Client: The target is a START-like domain-containing protein from Bacteroidota, possibly just one domain of it: MKKTILKIEYQLKTASINVLWNSISTPLGLAEWFADGVTVNDNEYTFCWEKNEQTAFLIHTKPNVSVRFQWEEDVDTDYYFEFKIVALQVTGEMALIITDFAEKGEKDDLTLLWNNQIETLRRKTGI

My starting design is a 94-residue minibinder: RIILQAFRADDFERARRLIGATHEIFRRFMKEPDEDADDFFAGALAALQRVSDLVGSGRASPAEIEEARKTFPTKLRYFRMYLRRAVLKKLANQ

Modelled complex:
């Protein structure tokens, strides 16, 4: 089934870039908002939701900027998901850009899931 | 994990029962209807049924089966992610 790109930008209260970077790049940080638990072995990240464990591979990272993952089932495709930090020049506030891939007709559902996840991120970090 | 183990072993009936049990436990805990949870549940079941049908037909191409097999983990993940958030939100309000 063909997936197409989904990009969502979330404006966040200004926090130190270190807080936001730790939230998107570390197992403990990700486990506060993205999943129930996260374990890492080299580039292999295992995420848990409601006792469902699924593996993604870290395929690219740029410190303080972005982390890009590929779900195990998407190996050998161009599909991925990514967290990217952007500083807003005028206000000094941070934005988090989520890139994901979804089948046609799934984009509203996937947006709901990301909105829920980011609501948790805001609550846990105060941003 | 148990659901994916059953699925990887092609025990589709067991996988279906486990997904249904998960949904029933969720509905009992929440005590209120949740249309989004029902939609994600239906999506996971539909993806599972498609794999079961393609495998059981004996005529589906390996590529068709492989694509269907990749879809089920994705739909299961969407279902589980939604349930987690809904449960955590209810607990935070208690």
């Amino acid at each position: 089934m063909k997936k197409t790109i989904l990009k969502i930008e979330y404006q966040l209260k200004t926090a130190s870039i270190n807080v936001l970077w730790n939230s998107i790049s570390t197992p403990l940080g990700l486990a506060e908002w993205f999943a129930d638990g996260v374990t890492v072995n080299d580039n292999e990240y295992t995420f848990c939701w409601e006792k469902n464990e699924q593996t993604a591979f870290l395929i690219h990272t740029k410190p303080n900027v972005s982390v890009r993952f590929q779900w195990e089932e998407d190996v050998d495709t161009d599909y991925y998901f990514e967290f990217k930090i952007v500083a807003l020049q005028v206000t000094g506030e941070m934005a988090l850009i989520i890139t994901d891939f979804a089948e046609k007709g799934e984009k509203d559902d996937l947006t709901l899931l990301w909105n829920n996840q980011i609501e948790t991120l805001r609550r846990k970090t105060g941003i | 994990r148990i659901i994916l183990q059953a699925f990887r072993a092609d025990d589709f009936e067991r996988a279906r029962r486990l997904i249904g049990a998960t949904h029933e436990i969720f509905r009992r805990f929440m005590k209120e209807p949740d249309e989004d949870a029902d939609d994600f549940f239906a999506g996971a079941l539909a993806a599972l049924q498609r794999v079961s049908d393609l495998v059981g037909s004996g005529r589906a191409s390996p590529a068709e089966i492989e694509e269907a097999r990749k879809t089920f983990p994705t739909k299961l993940r969407y279902f589980r992610m939604y349930l987690r958030r809904a449960v955590l939100k209810k607990l935070a309000n208690q």

How does it sit on the target?

Consultant: The complexes we discuss are modelled, so every binding outcome is a prediction rather than a measurement. The binder mainly uses helix 4. Its R77, R80, M81 and R84 gather around target W49, while its Y78 and Y82, joined by F40 from helix 3, cover a helical patch containing target L110, L112 and L113. Salt bridges link binder K75, R77, R84 and R85 to target E106, E73, D36 and E119, respectively. Each design makes one mutation in the best binder so far, the incumbent, and is compared with it. A mutation carries forward only if the interface improves.

Client: What does M81Y do, in helix 4?

Consultant: The modelled interface deteriorates. Methionine lies against target W49 and Q117; tyrosine keeps W49 but exchanges Q117 for F34 and L113. Binder I3 and Y78 gain contacts, yet binder R77 loses its packing with target W49 and its hydrogen bond to Q54, and binder D36 leaves target L112. The rigid ring may unsettle its neighbours.

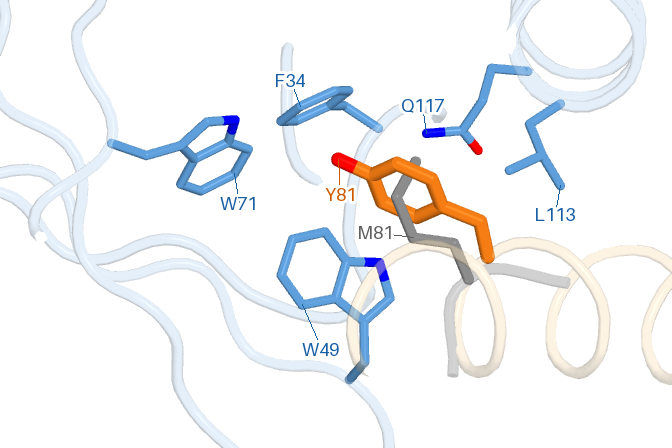
M81Y, with the old side chain gray, the new one orange, and target F34, W49, W71, L113 and Q117 blue. Only one of the repeated predictions is pictured each time, with dashes for its possible hydrogen bonds; the text follows the consensus of the predictions, so the two can differ.

Client: And L76Q, on the same helix?

Consultant: The interface deteriorates sharply. Leucine rests against target N52, whereas the glutamine design cannot be placed on the target with confidence. An amide might seem a natural partner for asparagine, but leucine's nonpolar surface, or its support of the helix, probably matters more.

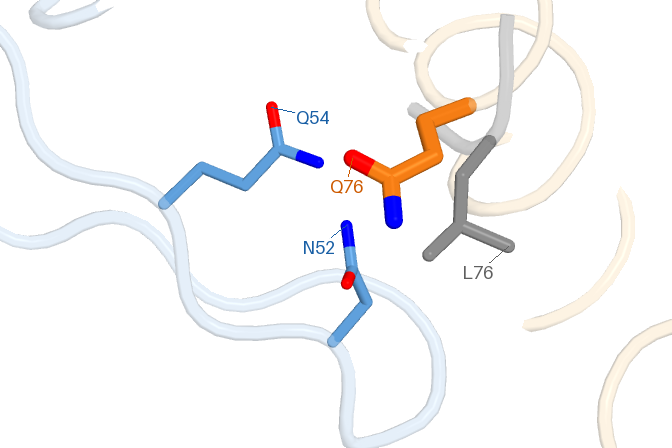
L76Q laid onto the incumbent's pose, beside target N52 and Q54.

Client: How about E67Y, earlier in helix 4?

Consultant: It brings a large deterioration. Glutamate touches target M1 and hydrogen-bonds to its backbone. With tyrosine, no reliable arrangement emerges. A bulky aromatic ring may fit poorly where a flexible polar side chain meets the start of the target chain.

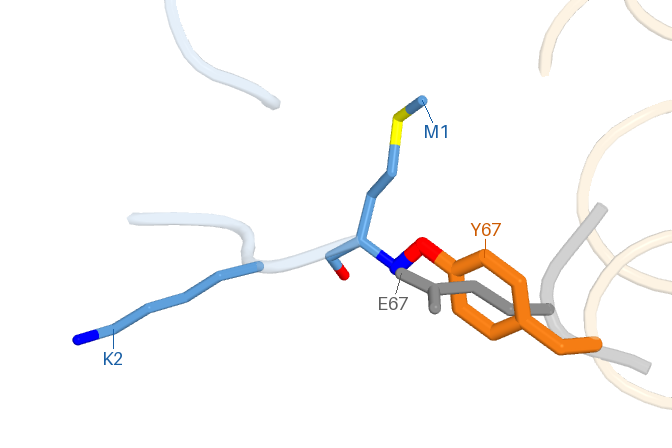
E67Y near target M1 and K2.

Client: What happens with Y82I, further along that helix?

Consultant: The modelled interface deteriorates badly. Tyrosine covers target L112 and L113, and the isoleucine design's placement is uncertain. Isoleucine is hydrophobic, but shorter and branched close to the backbone, so it presumably cannot offer those leucines the broad face of a ring.

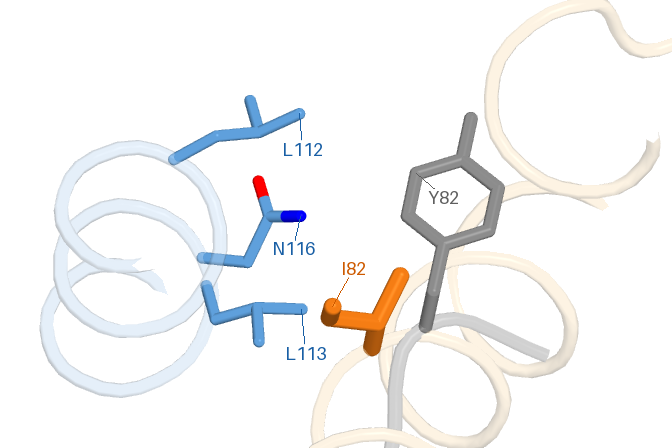
Y82I overlaid on the incumbent's pose, with target L112, L113 and N116.

Client: Over in helix 3, what about F40N?

Consultant: There is a steep deterioration. Phenylalanine lies against target D109 and L113; with asparagine, the complex has no dependable geometry. A small polar amide is likely a poor cover for the nonpolar surface of that leucine.

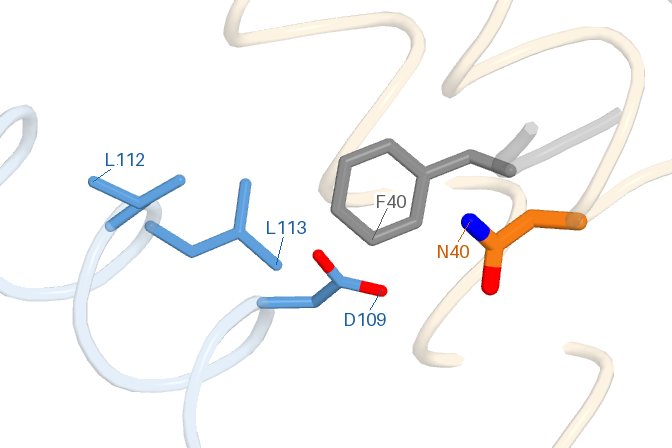
F40N beside target D109, L112 and L113.

Client: Back in helix 4, how does R77H fare?

Consultant: The interface deteriorates greatly. Arginine stretches along target W49, Q54 and W71, hydrogen-bonds to Q54 and forms a salt bridge with E73. The histidine design finds no convincing fit. Shorter and mostly neutral, histidine probably cannot combine contact with the tryptophans and pairing with the acid.

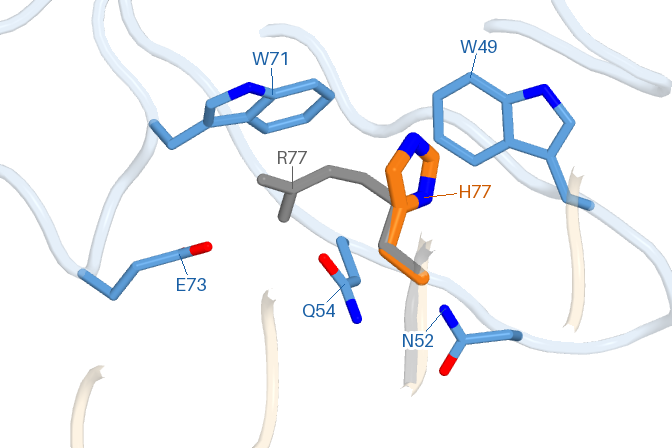
R77H laid onto the incumbent's pose, among target W49, N52, Q54, W71 and E73.

Client: What about M81L?

Consultant: This mutation makes the interface deteriorate severely. Methionine reaches target W49 and Q117, while leucine leaves the binder's position unresolved. Together with the tyrosine result, that suggests the site prefers a slender, flexible chain to a branch or a ring.

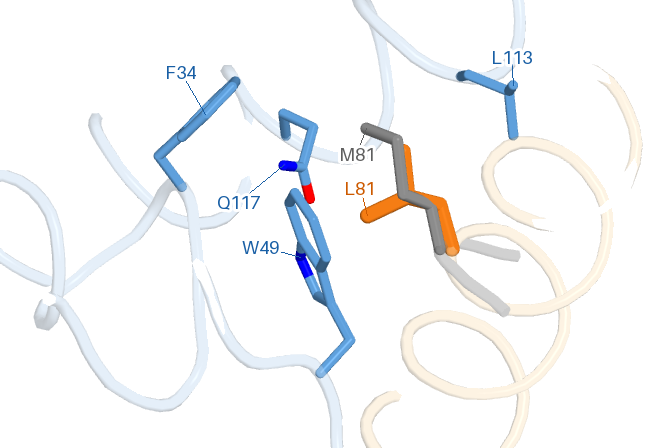
M81L among target F34, W49, L113 and Q117.

Client: How does F40D compare with the incumbent?

Consultant: With aspartate, the modelled interface deteriorates drastically. The ring's contacts with target D109 and L113 give way to a complex too uncertain to interpret. Like asparagine, aspartate removes a large nonpolar surface, which is the likely common cause. It would also put a negative charge near target D109, though the neutral amide's result suggests that repulsion is not needed to explain the damage.

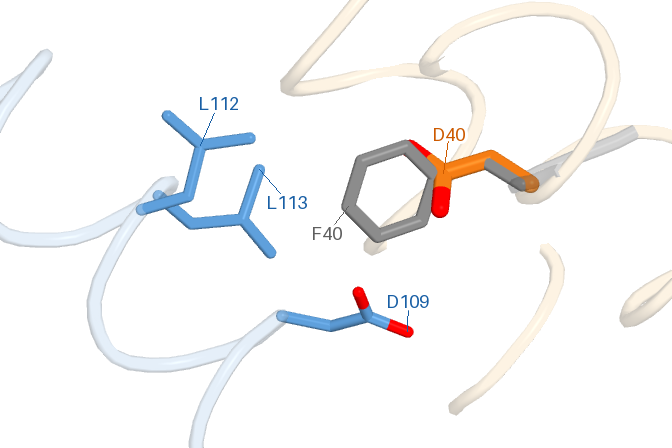
F40D superimposed on the incumbent's pose, with target D109, L112 and L113.

Client: And Y82L?

Consultant: The deterioration is large. Where tyrosine sits on target L112 and L113, leucine yields no trustworthy complex. Leucine suits helices better than isoleucine does, so the shared outcome points toward the loss of tyrosine's reach and flat shape as the cause. The starting design is still the incumbent.

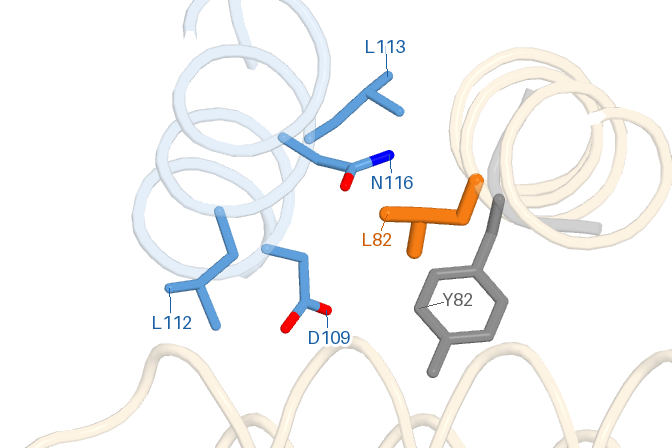
Y82L with target D109, L112, L113 and N116.

Client: What does R80L do, also in helix 4?

Consultant: The modelled interface improves greatly, and this design becomes the incumbent. Arginine lies against target W49, E50 and N52 and hydrogen-bonds to the backbone of E50. Leucine keeps only the packing with E50 and N52, but binder I3 now settles against target N52 and makes a backbone hydrogen bond to it. A compact, uncharged side chain may let this turn of the target nestle between helices 1 and 4. The same I3 contacts appear with M81Y, however, so they are unlikely to be the whole explanation.

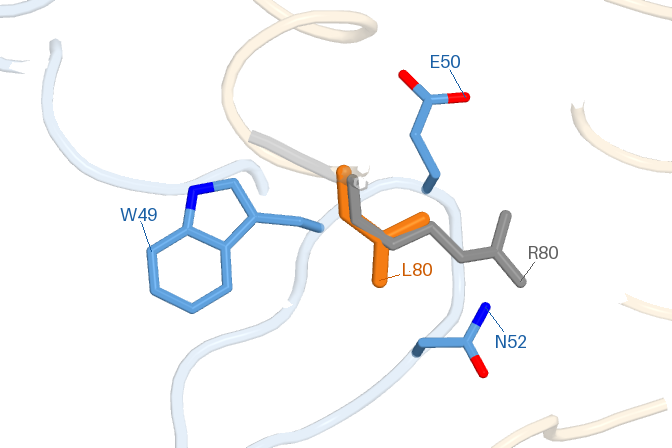
R80L beside target W49, E50 and N52.

Client: With R80L in place, what happens with R77N?

Consultant: The interface deteriorates heavily. Arginine's contacts with target W49, Q54, W71 and E73 have no clear counterpart, because the asparagine design does not settle into a credible position. Asparagine can form hydrogen bonds, but like histidine it lacks the length and steady positive charge that this site appears to need.

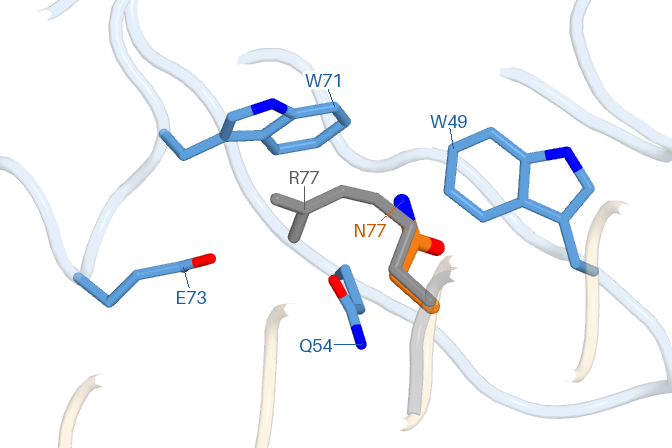
R77N laid onto the incumbent's pose, with target W49, Q54, W71 and E73.

Client: How about I3L, in helix 1?

Consultant: That makes the interface deteriorate. Isoleucine packs against target N52 and bonds to it through the backbone, whereas leucine only grazes it. Binder L4 picks up a backbone hydrogen bond to N52 instead, and binder R84 loses its packing against target D36. The two side chains are the same size, so the position of the branch may determine how this end of the binder sits.

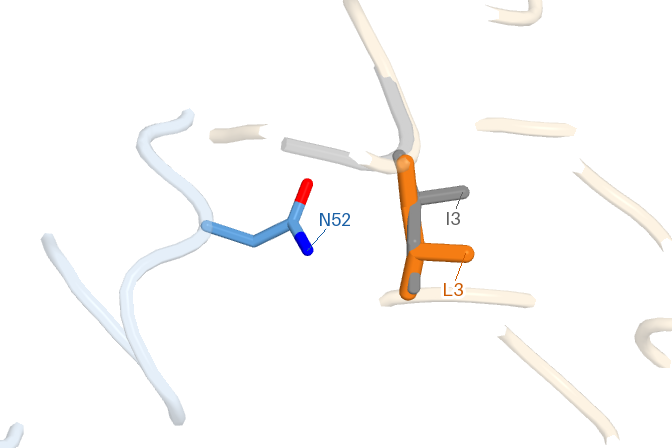
I3L next to target N52.

Client: And R14A, in helix 2?

Consultant: The modelled interface is essentially unchanged, so the incumbent stays. Neither arginine nor alanine makes a lasting contact with the target. Removing a long, charged side chain here seems to cost little, as one would expect away from the interface.

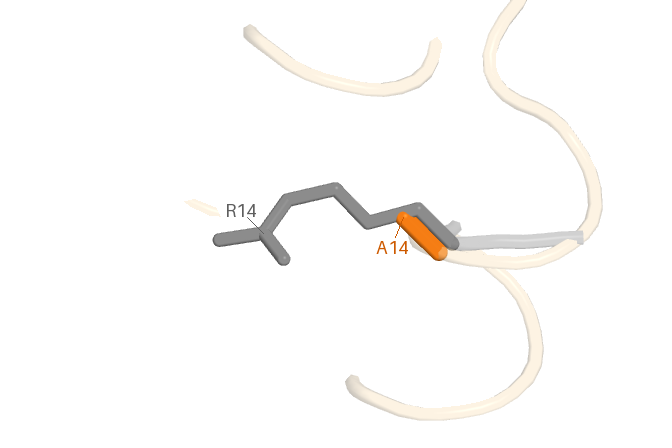
R14A, with no target residue close enough to be drawn.

Client: What comes of P73N, in helix 4?

Consultant: A large deterioration follows. Both proline and asparagine make a backbone hydrogen bond to target Q54, so the local contacts do not explain it. Elsewhere, binder R8 loses a salt bridge with target E72. Proline's rigid ring may hold a backbone shape that positions other parts of the binder, but that is a tentative reading.

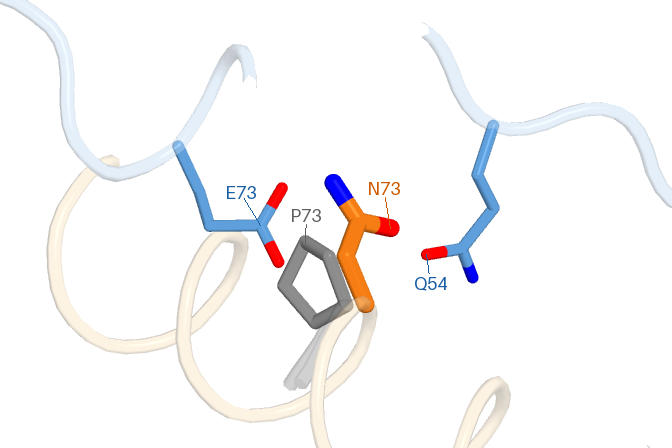
P73N with target Q54 and E73.

Client: Nearby, how does T71R fare?

Consultant: The interface holds about level, and the mutation is not kept. Threonine only brushes target E103, while arginine reaches M1 and E103 and forms salt bridges with E103 and E106. Those pairings may merely repay the cost of shedding water and immobilising a long side chain. Extra contacts need not mean a better design.

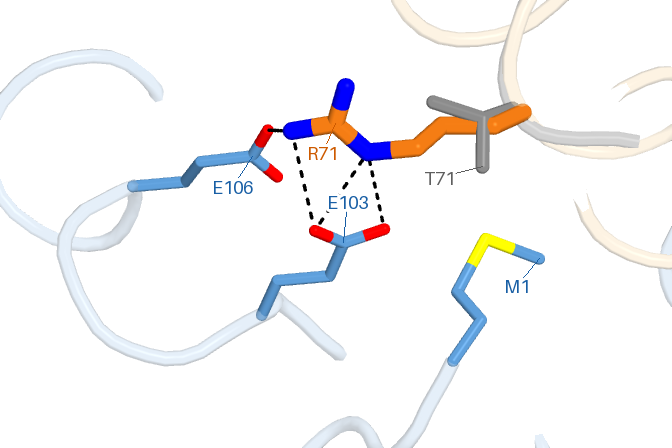
T71R near target M1, E103 and E106.

Client: What about E67Q?

Consultant: It neither improves nor deteriorates appreciably, and the incumbent stands. Glutamine touches target M1 and hydrogen-bonds to its backbone just as glutamate does, while binder P73 gains a contact with target E73. Set beside E67Y, this suggests that the side chain's shape and hydrogen bonding matter more here than its charge.

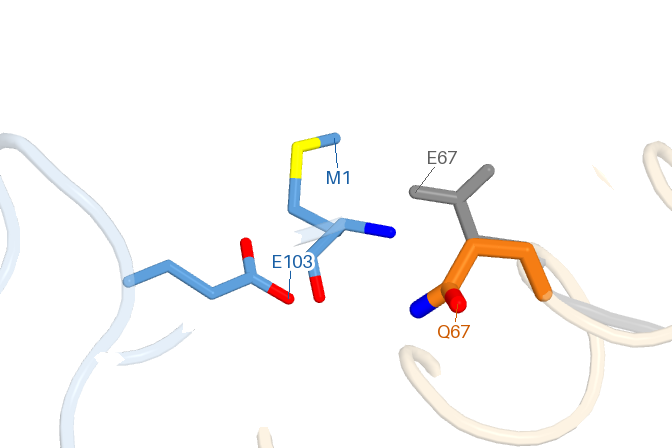
E67Q beside target M1 and E103.

Client: Further down helix 4, what does R84V do?

Consultant: The modelled interface deteriorates steeply. In the incumbent, arginine hydrogen-bonds to the backbone of target W33 and A35, lies against A35, D36 and W49, and forms a salt bridge with D36. The valine design has no well-defined placement. Valine's short, nonpolar side chain can supply none of those polar interactions, which probably removes an anchor.

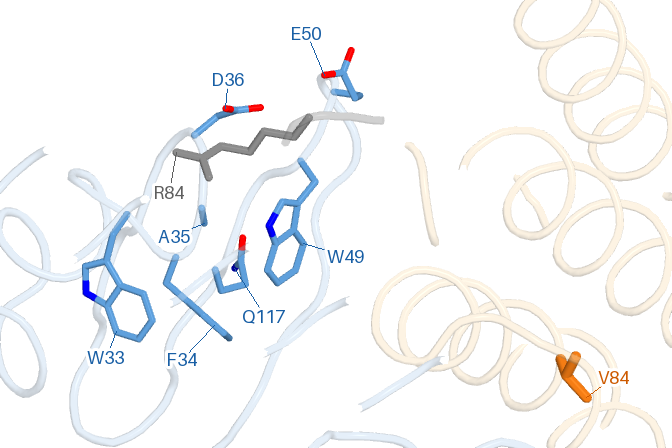
R84V overlaid on the incumbent's pose, among target W33, F34, A35, D36, W49, E50 and Q117.

Client: And R77L?

Consultant: Here the interface deteriorates severely. Arginine spans target W49 and W71 while bonding to Q54 and E73; with leucine, how the partners meet is left in doubt. Hydrophobicity alone seems insufficient, even beside two tryptophans. Histidine, asparagine and leucine all point to a need for arginine's combination of reach and charge.

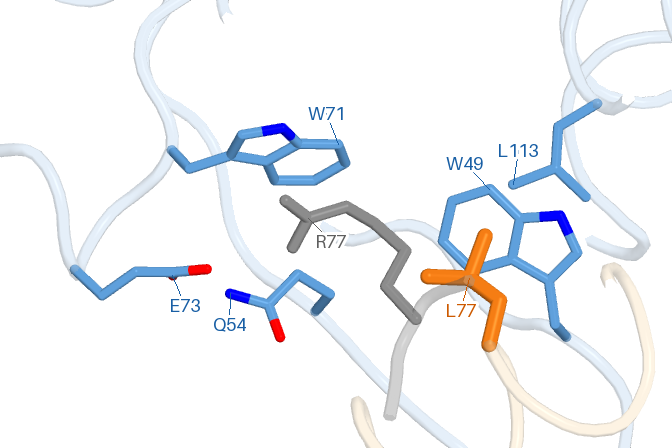
R77L among target W49, Q54, W71, E73 and L113.

Client: What happens with R85L, on the same helix?

Consultant: The modelled interface improves, making this design the incumbent. Arginine touches target N116 and E119, hydrogen-bonds to T120 and the backbone of N116, and pairs with E119, but it also sits near the positive charge of target R123. Leucine instead lies against target L113, N116 and Q117. Meanwhile, binder M81 trades target Q117 for F34, and binder R84 loses its packing with target W49. Extending the nonpolar cover over L113 and relieving the repulsion plausibly outweigh the lost polar bonds.

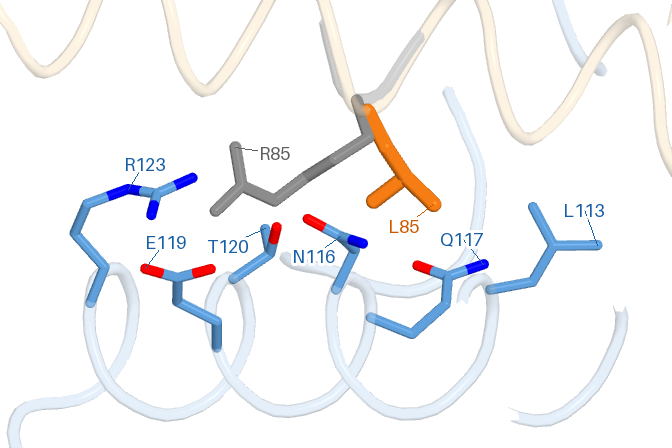
R85L with target L113, N116, Q117, E119, T120 and R123.

Client: Which design is best overall?

Consultant: The one carrying R80L and R85L. Its modelled interface improves greatly on the starting design's and is predicted with confidence. Its sequence is: RIILQAFRADDFERARRLIGATHEIFRRFMKEPDEDADDFFAGALAALQRVSDLVGSGRASPAEIEEARKTFPTKLRYFLMYLRLAVLKKLANQ

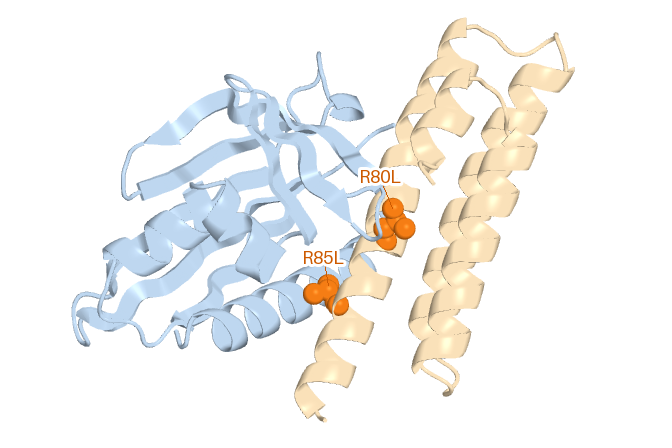
The whole final complex, with the target pale blue, the binder pale orange, and the R80L and R85L side chains as orange spheres.

Client: So what does this target want from a binder?

Consultant: The predictions favor a nonpolar core held between two arginine anchors. Binder R77 lies along target W49 and W71 and pairs with E73, while binder R84 pairs with target D36 and bonds to the nearby backbone. The target's leucine patch, L110, L112 and L113, is covered by aromatic binder residues F40, Y78 and Y82, although no mutation tests Y78. Flexible methionine is preferred at binder position 81, beside target F34, W49 and L113. At binder positions 80 and 85, leucine is favored over arginine despite making fewer polar bonds.

Around that core, the predictions favor keeping binder I3, P73 and L76, with glutamate or glutamine at 67 to meet target M1. They show little preference between the residues tried at 14 and 71. They argue against shortening either arginine anchor, putting small polar residues at 40, trading the ring at 82 for a branched chain, using leucine or tyrosine at 81, making 76 polar, or placing a bulky ring at 67.